Side-chain edits in a minibinder against a Chloroflexota DUF1684 domain-containing protein

The binder covered a loop-rich surface of a DUF1684 domain-containing protein from a Chloroflexota bacterium. This surface combined exposed aromatic side chains with scattered acidic and basic ones.

Target sequence: MLSPRWFTYEPRFRFTSTIEPDLAQLALGSTRERERSAERLGWFDLVIGGVDCRLAVTRLLEPGVPKDSLQIFFRDLTTGEETYGLGRYLDLEEAGEGSYVVDFNRAYNPACAYSPHYNCPVPPAENRLEVAVTAGEMTPR

Starting binder, 66 residues: MEELVLKELKKSKKNLSEKAIKEIIKFAMTVLLDVEPEYQEEAVKIAVELGIARVEHWEKQEKEEQ

Modelled complex:
Amino acid sequence: MLSPRWFTYEPRFRFTSTIEPDLAQLALGSTRERERSAERLGWFDLVIGGVDCRLAVTRLLEPGVPKDSLQIFFRDLTTGEETYGLGRYLDLEEAGEGSYVVDFNRAYNPACAYSPHYNCPVPPAENRLEVAVTAGEMTPR
Amino acid sequence: MEELVLKELKKSKKNLSEKAIKEIIKFAMTVLLDVEPEYQEEAVKIAVELGIARVEHWEKQEKEEQ
């Protein structure tokens, strides 16, 4: 197995935010060219590296996925350069009172970066950030 | 499938917190949803190895941040 590696921790890539509600059904692409069923709960509006960014918050709607498992599937200006070419994932942690910790230092590669045997969601087009998120997991070596 | 993940975690002999174990299981179960039966053993091993590596890295970062 290739070895995971990470950017140095960067406090500026850690946020706390609420979700702006905007419920919709999504059909995410995947590495096996099959749609993955998902639900968009809404958006985080964040200022990342001085850039106004909007990120869809997603829940996968497949058997075996915990109902409280909220994720961000995203790409940024590092994608395919310092970081894995499909994009990266974030699992959200509640911060209380409807707020969530959005910490890109905990961004991780899809399992597809390590093996062809997985079927990995492709980030939705709206989650392509116009900033370099130099935090979290890098392309494995 | 969960039983296979737990067995693989036990083989690692890592001293993991209850929270870390839960995070690894959640990750593993999510990525194993669409793995063909003939590749499940390899996929479980890789998923557990990745989960452990991430949790250990995150815990190390958290300690250093404090």
């Amino acid at each position: 197995m290739l070895s995971p590696r990470w950017f140095t921790y960067e406090p500026r890539f850690r946020f706390t935010s609420t979700i702006e509600p905007d419920l919709a059904q999504l059909a995410l692409g995947s590495t096996r060219e099959r749609e993955r069923s998902a639900e968009r709960l809404g958006w985080f509006d964040l200022v990342i590296g001085g850039v106004d960014c909007r990120l869809a918050v997603t829940r996968l709607l497949e058997p075996g996925v915990p109902k409280d498992s909220l994720q961000i599937f995203f790409r940024d200006l590092t994608t395919g350069e310092e970081t894995y070419g499909l994009g990266r994932y974030l699992d959200l942690e509640e911060a209380g009172e409807g707020s969530y910790v959005v910490d890109f230092n905990r961004a991780y590669n899809p399992a597809c970066a390590y093996s062809p045997h997985y079927n990995c969601p492709v980030p939705p087009a709206e989650n392509r950030l116009e900033v370099a998120v130099t935090a979290g997991e890098m392309t494995p070596r | 499938m969960e039983e296979l993940v737990l067995k693989e975690l036990k083989k690692s002999k890592k001293n993991l917190s209850e929270k870390a174990i839960k995070e690894i299981i959640k990750f593993a179960m999510t990525v194993l949803l669409d793995v063909e039966p003939e590749y499940q053993e390899e996929a479980v091993k890789i998923a557990v190895e990745l989960g452990i590596a991430r949790v250990e890295h995150w815990e190390k970062q958290e300690k250093e941040e404090q």

The binder met the target through its second and third helices and the loop between them. On the target side, the site included W6 and Y9, the arginines R32 and R34, a loop around G64, and the stretch from R106 to N119. All structures and effects were computed, and none was confirmed by experiment. Every edit was made in the binder, and each mutant was compared with the parent sequence, meaning the best design up to that point.

1. The first mutant combined T30->I, L33->I and I46->H. In the starting binder, T30 grazed target L60, L33 lay against target G64, and I46 against target Y118. The predicted outcome for binding was an improvement, and all three edits were carried forward. I30 packed against target L60, Q71 and Y89, I33 met target E62 and N119, and H46 rested on target Y114 while hydrogen bonding to Y118. Fuller nonpolar packing and the added hydrogen bond may both have helped.

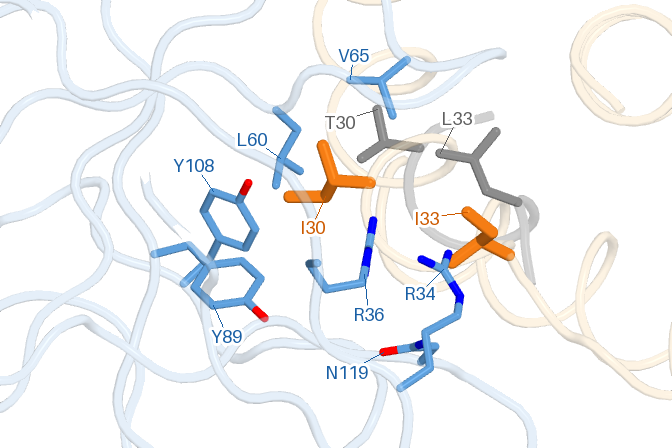
T30->I and I33 from L33->I near target R36, L60, Y89 and N119, with old side chains gray, new ones orange and target residues blue. Each close-up shows one of several predicted models, with close polar atoms joined by dashes; some don't hold up in repeat predictions, and the text doesn't count them.

2. V31->L was paired with I33->L. V31 touched target Y118 and C120 and made a backbone hydrogen bond with N119, while I33 touched target E62 and N119. Predicted affinity was greatly diminished relative to the parent sequence. L31 turned to target Y89, P110 and A111, and L33 to target E62 and V65. Both positions thus left target N119, which may explain the loss.

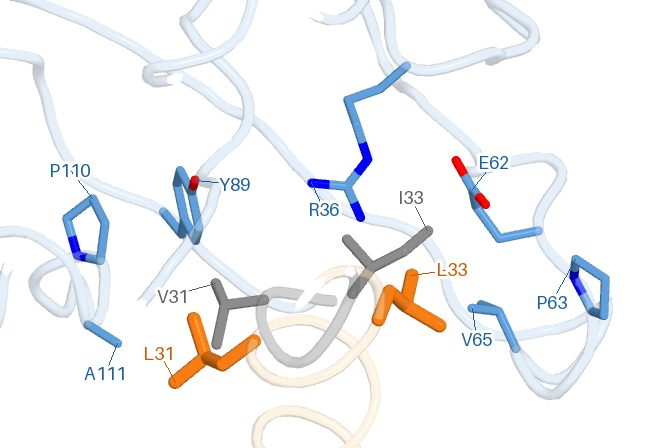
V31->L and I33->L with target E62, V65, Y89, P110 and A111.

3. This mutant carried V31->K, H46->F and Q61->Y. V31 sat against the target's Y118–C120 segment, H46 hydrogen bonded to target Y118, and Q61 lay on target Y9. It was predicted to perform far worse than the parent sequence. The binder shifted on the target: K31 lay against target A111 and Y118, F46 met target M1 and S115, and Y61 stayed on Y9. Likely costs were a charge in nonpolar surroundings and a phenyl ring unable to make the histidine's hydrogen bond.

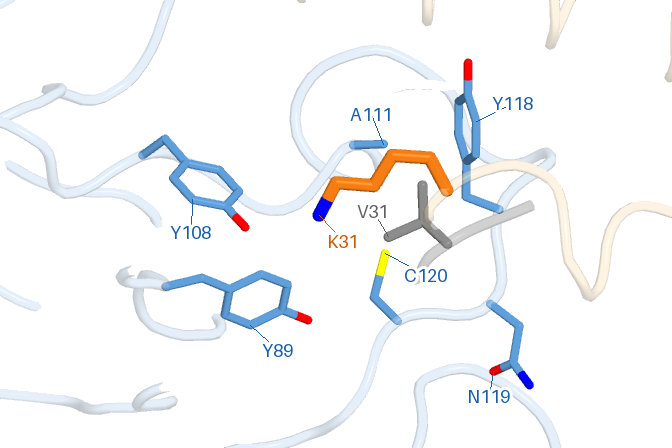
V31->K with target A111, Y118, N119 and C120.

4. The edits were V31->A, R54->L and Q61->I. V31 contacted target Y118 through C120, R54 touched target Y108 and formed a salt bridge with E137, and Q61 touched only target Y9. The prediction indicated an affinity gain, and this mutant became the parent sequence. A31 kept target Y118, L54 spanned target W6 and Y108, and I61 reached target Y9, N105 and R106. Nonpolar packing on these aromatic rings plausibly outweighed the lost salt bridge.

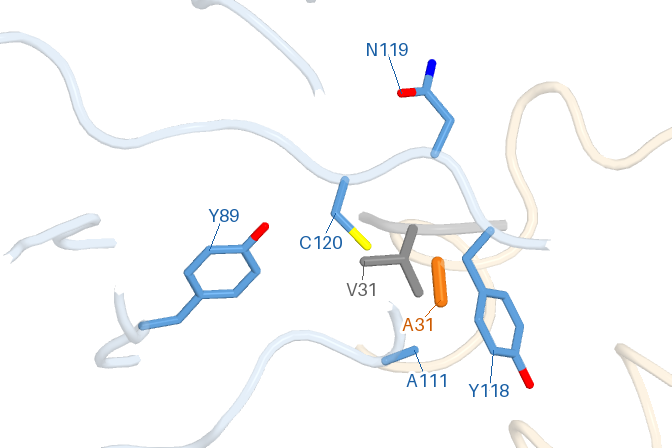
V31->A with target Y89, A111, Y118 and N119.

5. I33->V, Y39->W and E65->R were introduced together. I33 touched target R36 and E62, Y39 lay on target H117, and E65 touched target Y9 while sitting between the charges of R14 and D103. The target was expected to find this mutant an essentially unchanged partner, and it was not kept. V33 retained target R36, W39 retained H117, and R65 lay against Y9 and the like-charged R14. The salt bridge from position 65 to target R14 therefore seemed dispensable.

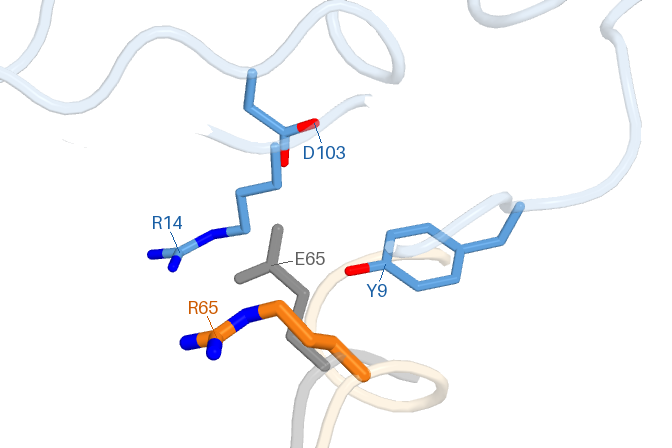
E65->R with target Y9, R14 and D103.

6. This mutant paired A31->M with E65->V. A31 touched only target Y118, and E65 lay on target Y9 with a salt bridge to R14. Adding these edits made no appreciable difference to predicted binding, so the parent sequence stood. M31 extended to target Y89, P110 and A111 without leaving Y118, and V65 rested on target Y9 and R14. Position 31 could evidently hold a long, flexible side chain, though the extra contacts brought no net benefit.

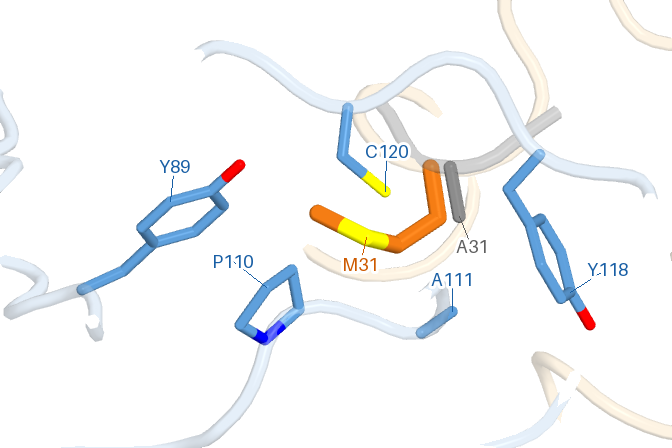
A31->M with target Y89, P110, A111 and Y118.

7. Three edits fell in the third helix: L50->M, A53->P and E65->S. L50 packed against target A111 and Y114, A53 brushed target P4, and E65 engaged target Y9 and R14. The computed outcome was a decline in binding. M50 added target Y118, P53 pressed on target P4, and S65 still touched Y9 and R14. These contacts did not explain the decline, but a mid-helix proline, which lacks a backbone amide hydrogen, may have strained the helix.

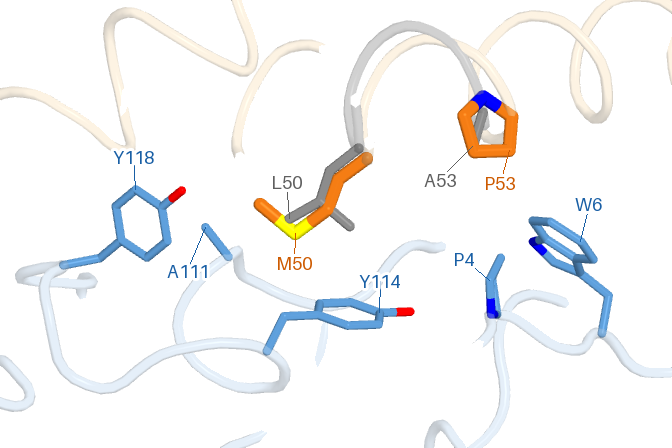
L50->M and A53->P with target P4, A111, Y114 and Y118.

8. E23->F was combined with H57->Q. E23 formed a salt bridge with target R106, and H57 lay against target W6. Predicted affinity improved over the parent sequence, and both edits were retained. F23 packed against target D91 and Y108, while Q57 stayed on W6. Nearby, binder I30 reached target P121, and binder A31 gained a backbone hydrogen bond with target N119. The new ring may have seated the second helix better, although its effect was not isolated.

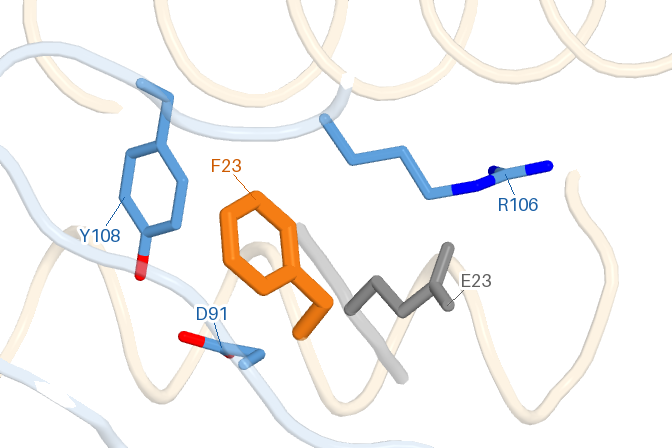
E23->F with target D91, R106 and Y108.

9. The next mutant carried F27->P, E36->K and Q57->E. F27 covered target Y108 and A111, E36 only skimmed target R32, and Q57 touched target W6. In the model it performed far worse than the parent sequence. P27 kept only Y108, K36 found no stable partner, and E57 remained on W6. Binder F23 also lost target Y108, and binder K26 lost target V65 and S69, suggesting that proline had disturbed the second helix as well as removing a ring.

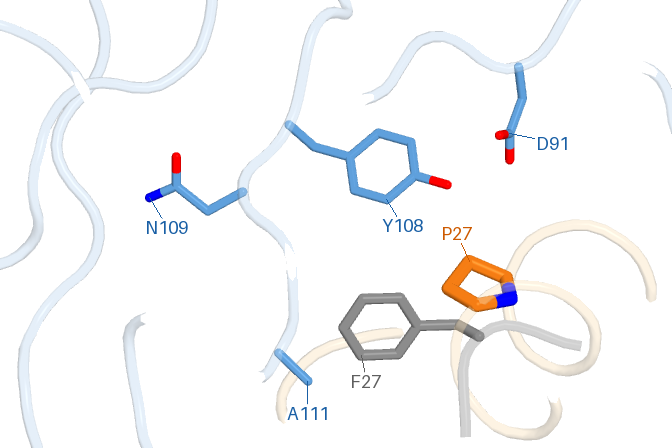
F27->P with target D91, Y108 and A111.

10. M29->L and L50->I exchanged one nonpolar residue for another at each site. M29 rested on target G64, and L50 on target A111 and Y114. The prediction pointed to no real effect on affinity, and neither edit was adopted. L29 kept G64, while I50 kept Y114 but not A111. Similar size and polarity probably made both replacements acceptable.

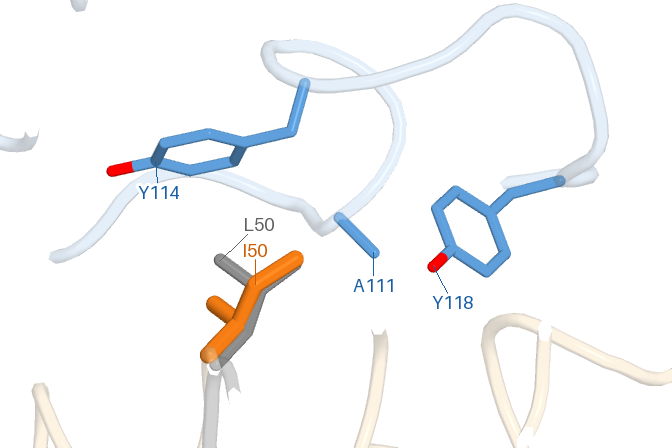
L50->I with target A111, Y114 and Y118.

11. The edits were F23->Y, I30->L and L50->F. F23 touched target D91 and Y108, I30 packed against target L60, V65 and P121, and L50 against target A111 and Y114. The target was predicted to find this a much looser partner. Y23 hydrogen bonded to D91 but left Y108, L30 kept only V65, and F50 spread to target M1 and Y118. The altered branching at position 30 may have fitted poorly, and the bulkier residue at 50 could have added to the cost.

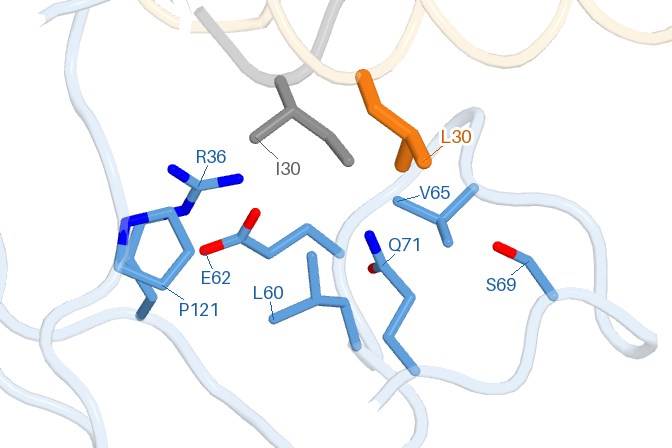
I30->L with target R36, L60, V65 and P121.

12. This mutant combined D34->P, I61->V and E64->R. D34, in the binder's loop, formed a salt bridge with target R34 and hydrogen bonds with R32 and N119. I61 touched target Y9, N105 and R106, and E64 touched Y9. The edits were expected to make binding weaker. P34 only grazed N119, V61 only grazed Y9, and R64 made no lasting contact. Losing the loop's polar network and the packing near Y9 offered two likely reasons.

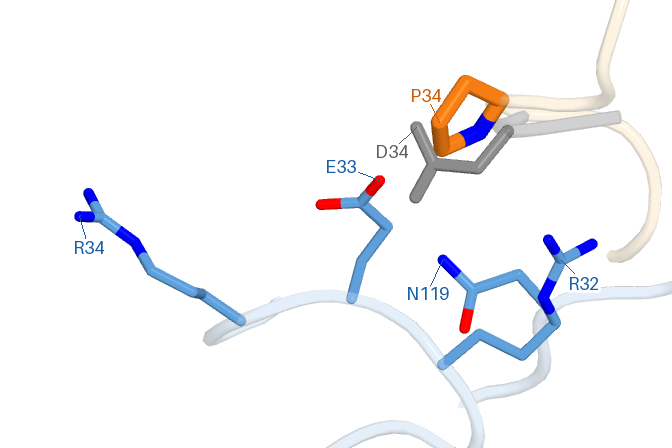
D34->P with target R32, R34 and N119.

13. K19->R and F27->Y were made together. K19 formed a salt bridge with target E93, and F27 lay on target Y108 and A111. The predicted outcome was little or no change, leaving the parent sequence in place. R19 preserved the salt bridge, and Y27 preserved the packing while hydrogen bonding to the backbone of A111. The charge and the ring seemed to matter more than the exact residues supplying them.

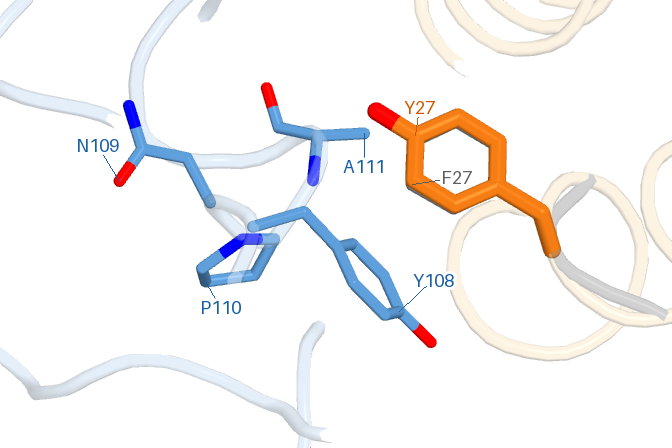
F27->Y with target Y108, P110 and A111.

14. This mutant carried K26->H, D34->L and W58->A. K26 touched target V65 and P66, hydrogen bonded to S69 and formed a salt bridge with D91. D34 bonded to target R32, R34 and N119, and W58 covered target R106 and Y108. Computed affinity fell far below that of the parent sequence. H26 hydrogen bonded to S69 and D91, L34 moved toward target R36, C120 and P121, and A58 touched target W6 and R106 but not Y108. Removing two salt bridges and a large ring probably outweighed the new contacts.

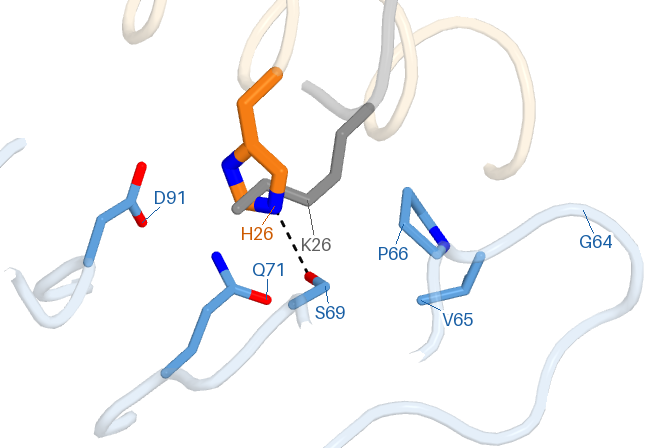
K26->H with target V65, P66, S69, Q71 and D91.

15. The edits were A31->Y, Y39->T and E64->W. A31 touched target Y118 and made a backbone hydrogen bond with N119, Y39 lay on target H117, and E64 on target Y9. The mutant was predicted to perform worse than the parent sequence. Y31 added target Y89, P110, A111 and C120, while T39 and W64 kept the existing partners. Binder F27 lost target A111, perhaps displaced by the rigid new ring, but the contacts gave no clear cause.

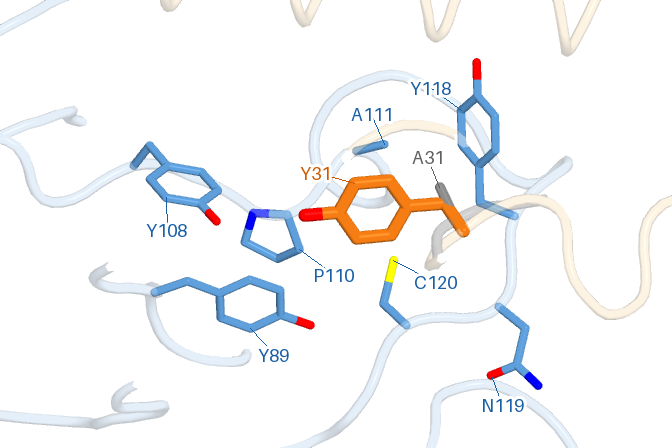
A31->Y with target Y89, P110, A111, Y118 and C120.

16. E36->F, W58->S and I61->P were combined. E36 brushed target R32, W58 packed against target R106 and Y108 and hydrogen bonded to the R106 backbone, and I61 touched target Y9, N105 and R106. The prediction signalled a large affinity loss. F36 settled on R32, but neither S58 nor P61 held on to the target. The end of the third helix had apparently lost two anchors, and proline may also have distorted it.

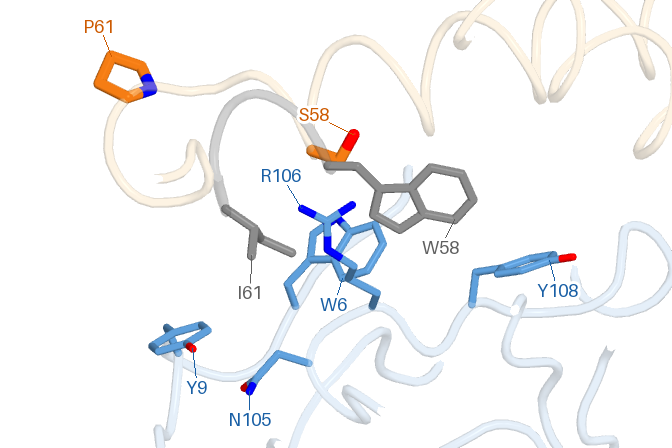
W58->S and I61->P with target Y9, N105, R106 and Y108.

17. This mutant carried A31->L, L50->E and I61->L. A31 met target Y118 and N119, L50 covered target A111 and Y114, and I61 met target Y9, N105 and R106. It was modelled as a much looser partner for the target. L31 touched A111 and Y118 but lacked the backbone bond to N119, E50 kept only Y114, and L61 made only glancing contacts. A carboxylate on a nonpolar patch was probably costly, and both leucines may have fitted poorly.

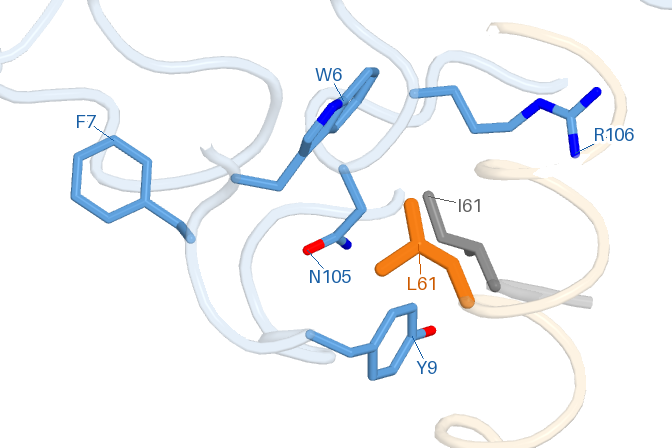
I61->L with target W6, Y9, N105 and R106.

18. The edits were F23->L, K26->Q and A47->K. F23 lay on target D91 and Y108, K26 engaged target V65, P66, S69 and D91, and A47 sat against target Y118. Together they were predicted to make binding much weaker. L23 lost stable contact, Q26 kept only the hydrogen bond to S69, and K47 lay against target A111 and Y118. The lost ring, the lost salt bridge and a charge beside Y118 could each have contributed.

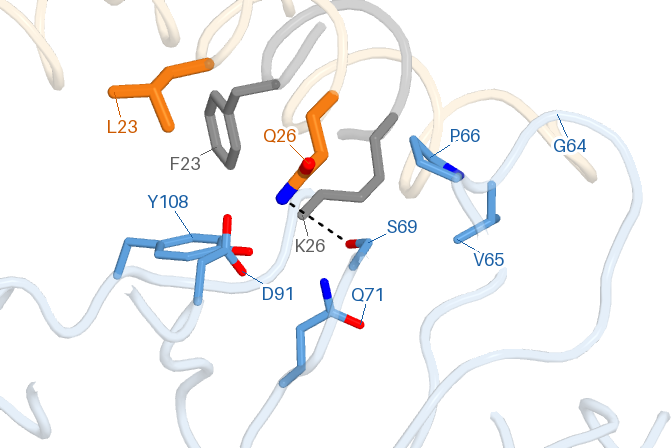
K26->Q and F23->L with target V65, S69, D91 and Y108.

Mutant 8 was the best design overall, with a confidently modelled interface and predicted binding far better than that of the starting binder. It carried E23->F, T30->I, V31->A, L33->I, I46->H, R54->L, H57->Q and Q61->I.

Final sequence: MEELVLKELKKSKKNLSEKAIKFIIKFAMIALIDVEPEYQEEAVKHAVELGIALVEQWEKIEKEEQ

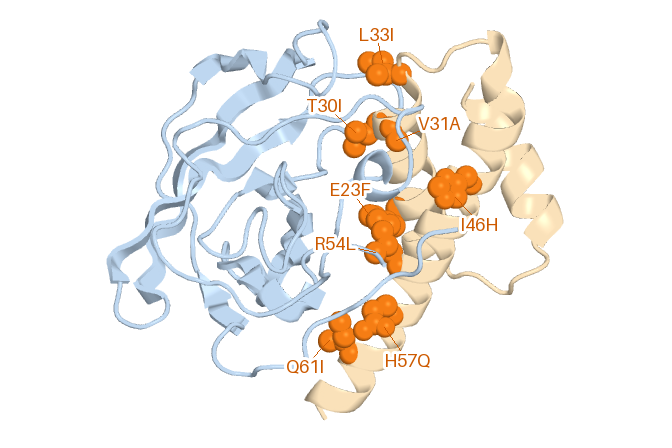
The whole final complex, with the target pale blue, the binder pale orange and side chains that differ from the start as orange spheres.

Because edits came in groups, preferences at single positions remained inferences. The predictions favored close packing on the target's aromatic surface. Binder F23, a ring at 27, L54 and W58 surrounded target Y108, while binder I61 met target Y9 and R106. Around target Y114 and Y118, they favored histidine at binder position 46, alanine at 31 and 47, and leucine or isoleucine at 50, with methionine tolerated at 31. Isoleucine suited binder position 30, against target L60, V65 and P121, and isoleucine or valine suited 33.

The favored charge pairs were binder K26 with target D91 and binder D34 with target R34, whereas binder position 65 accepted opposite charges. The predictions argued against proline in the contacting helices or at 34, charges at 31, 47 or 50, leucine at 30 or 31, and small residues in place of W58.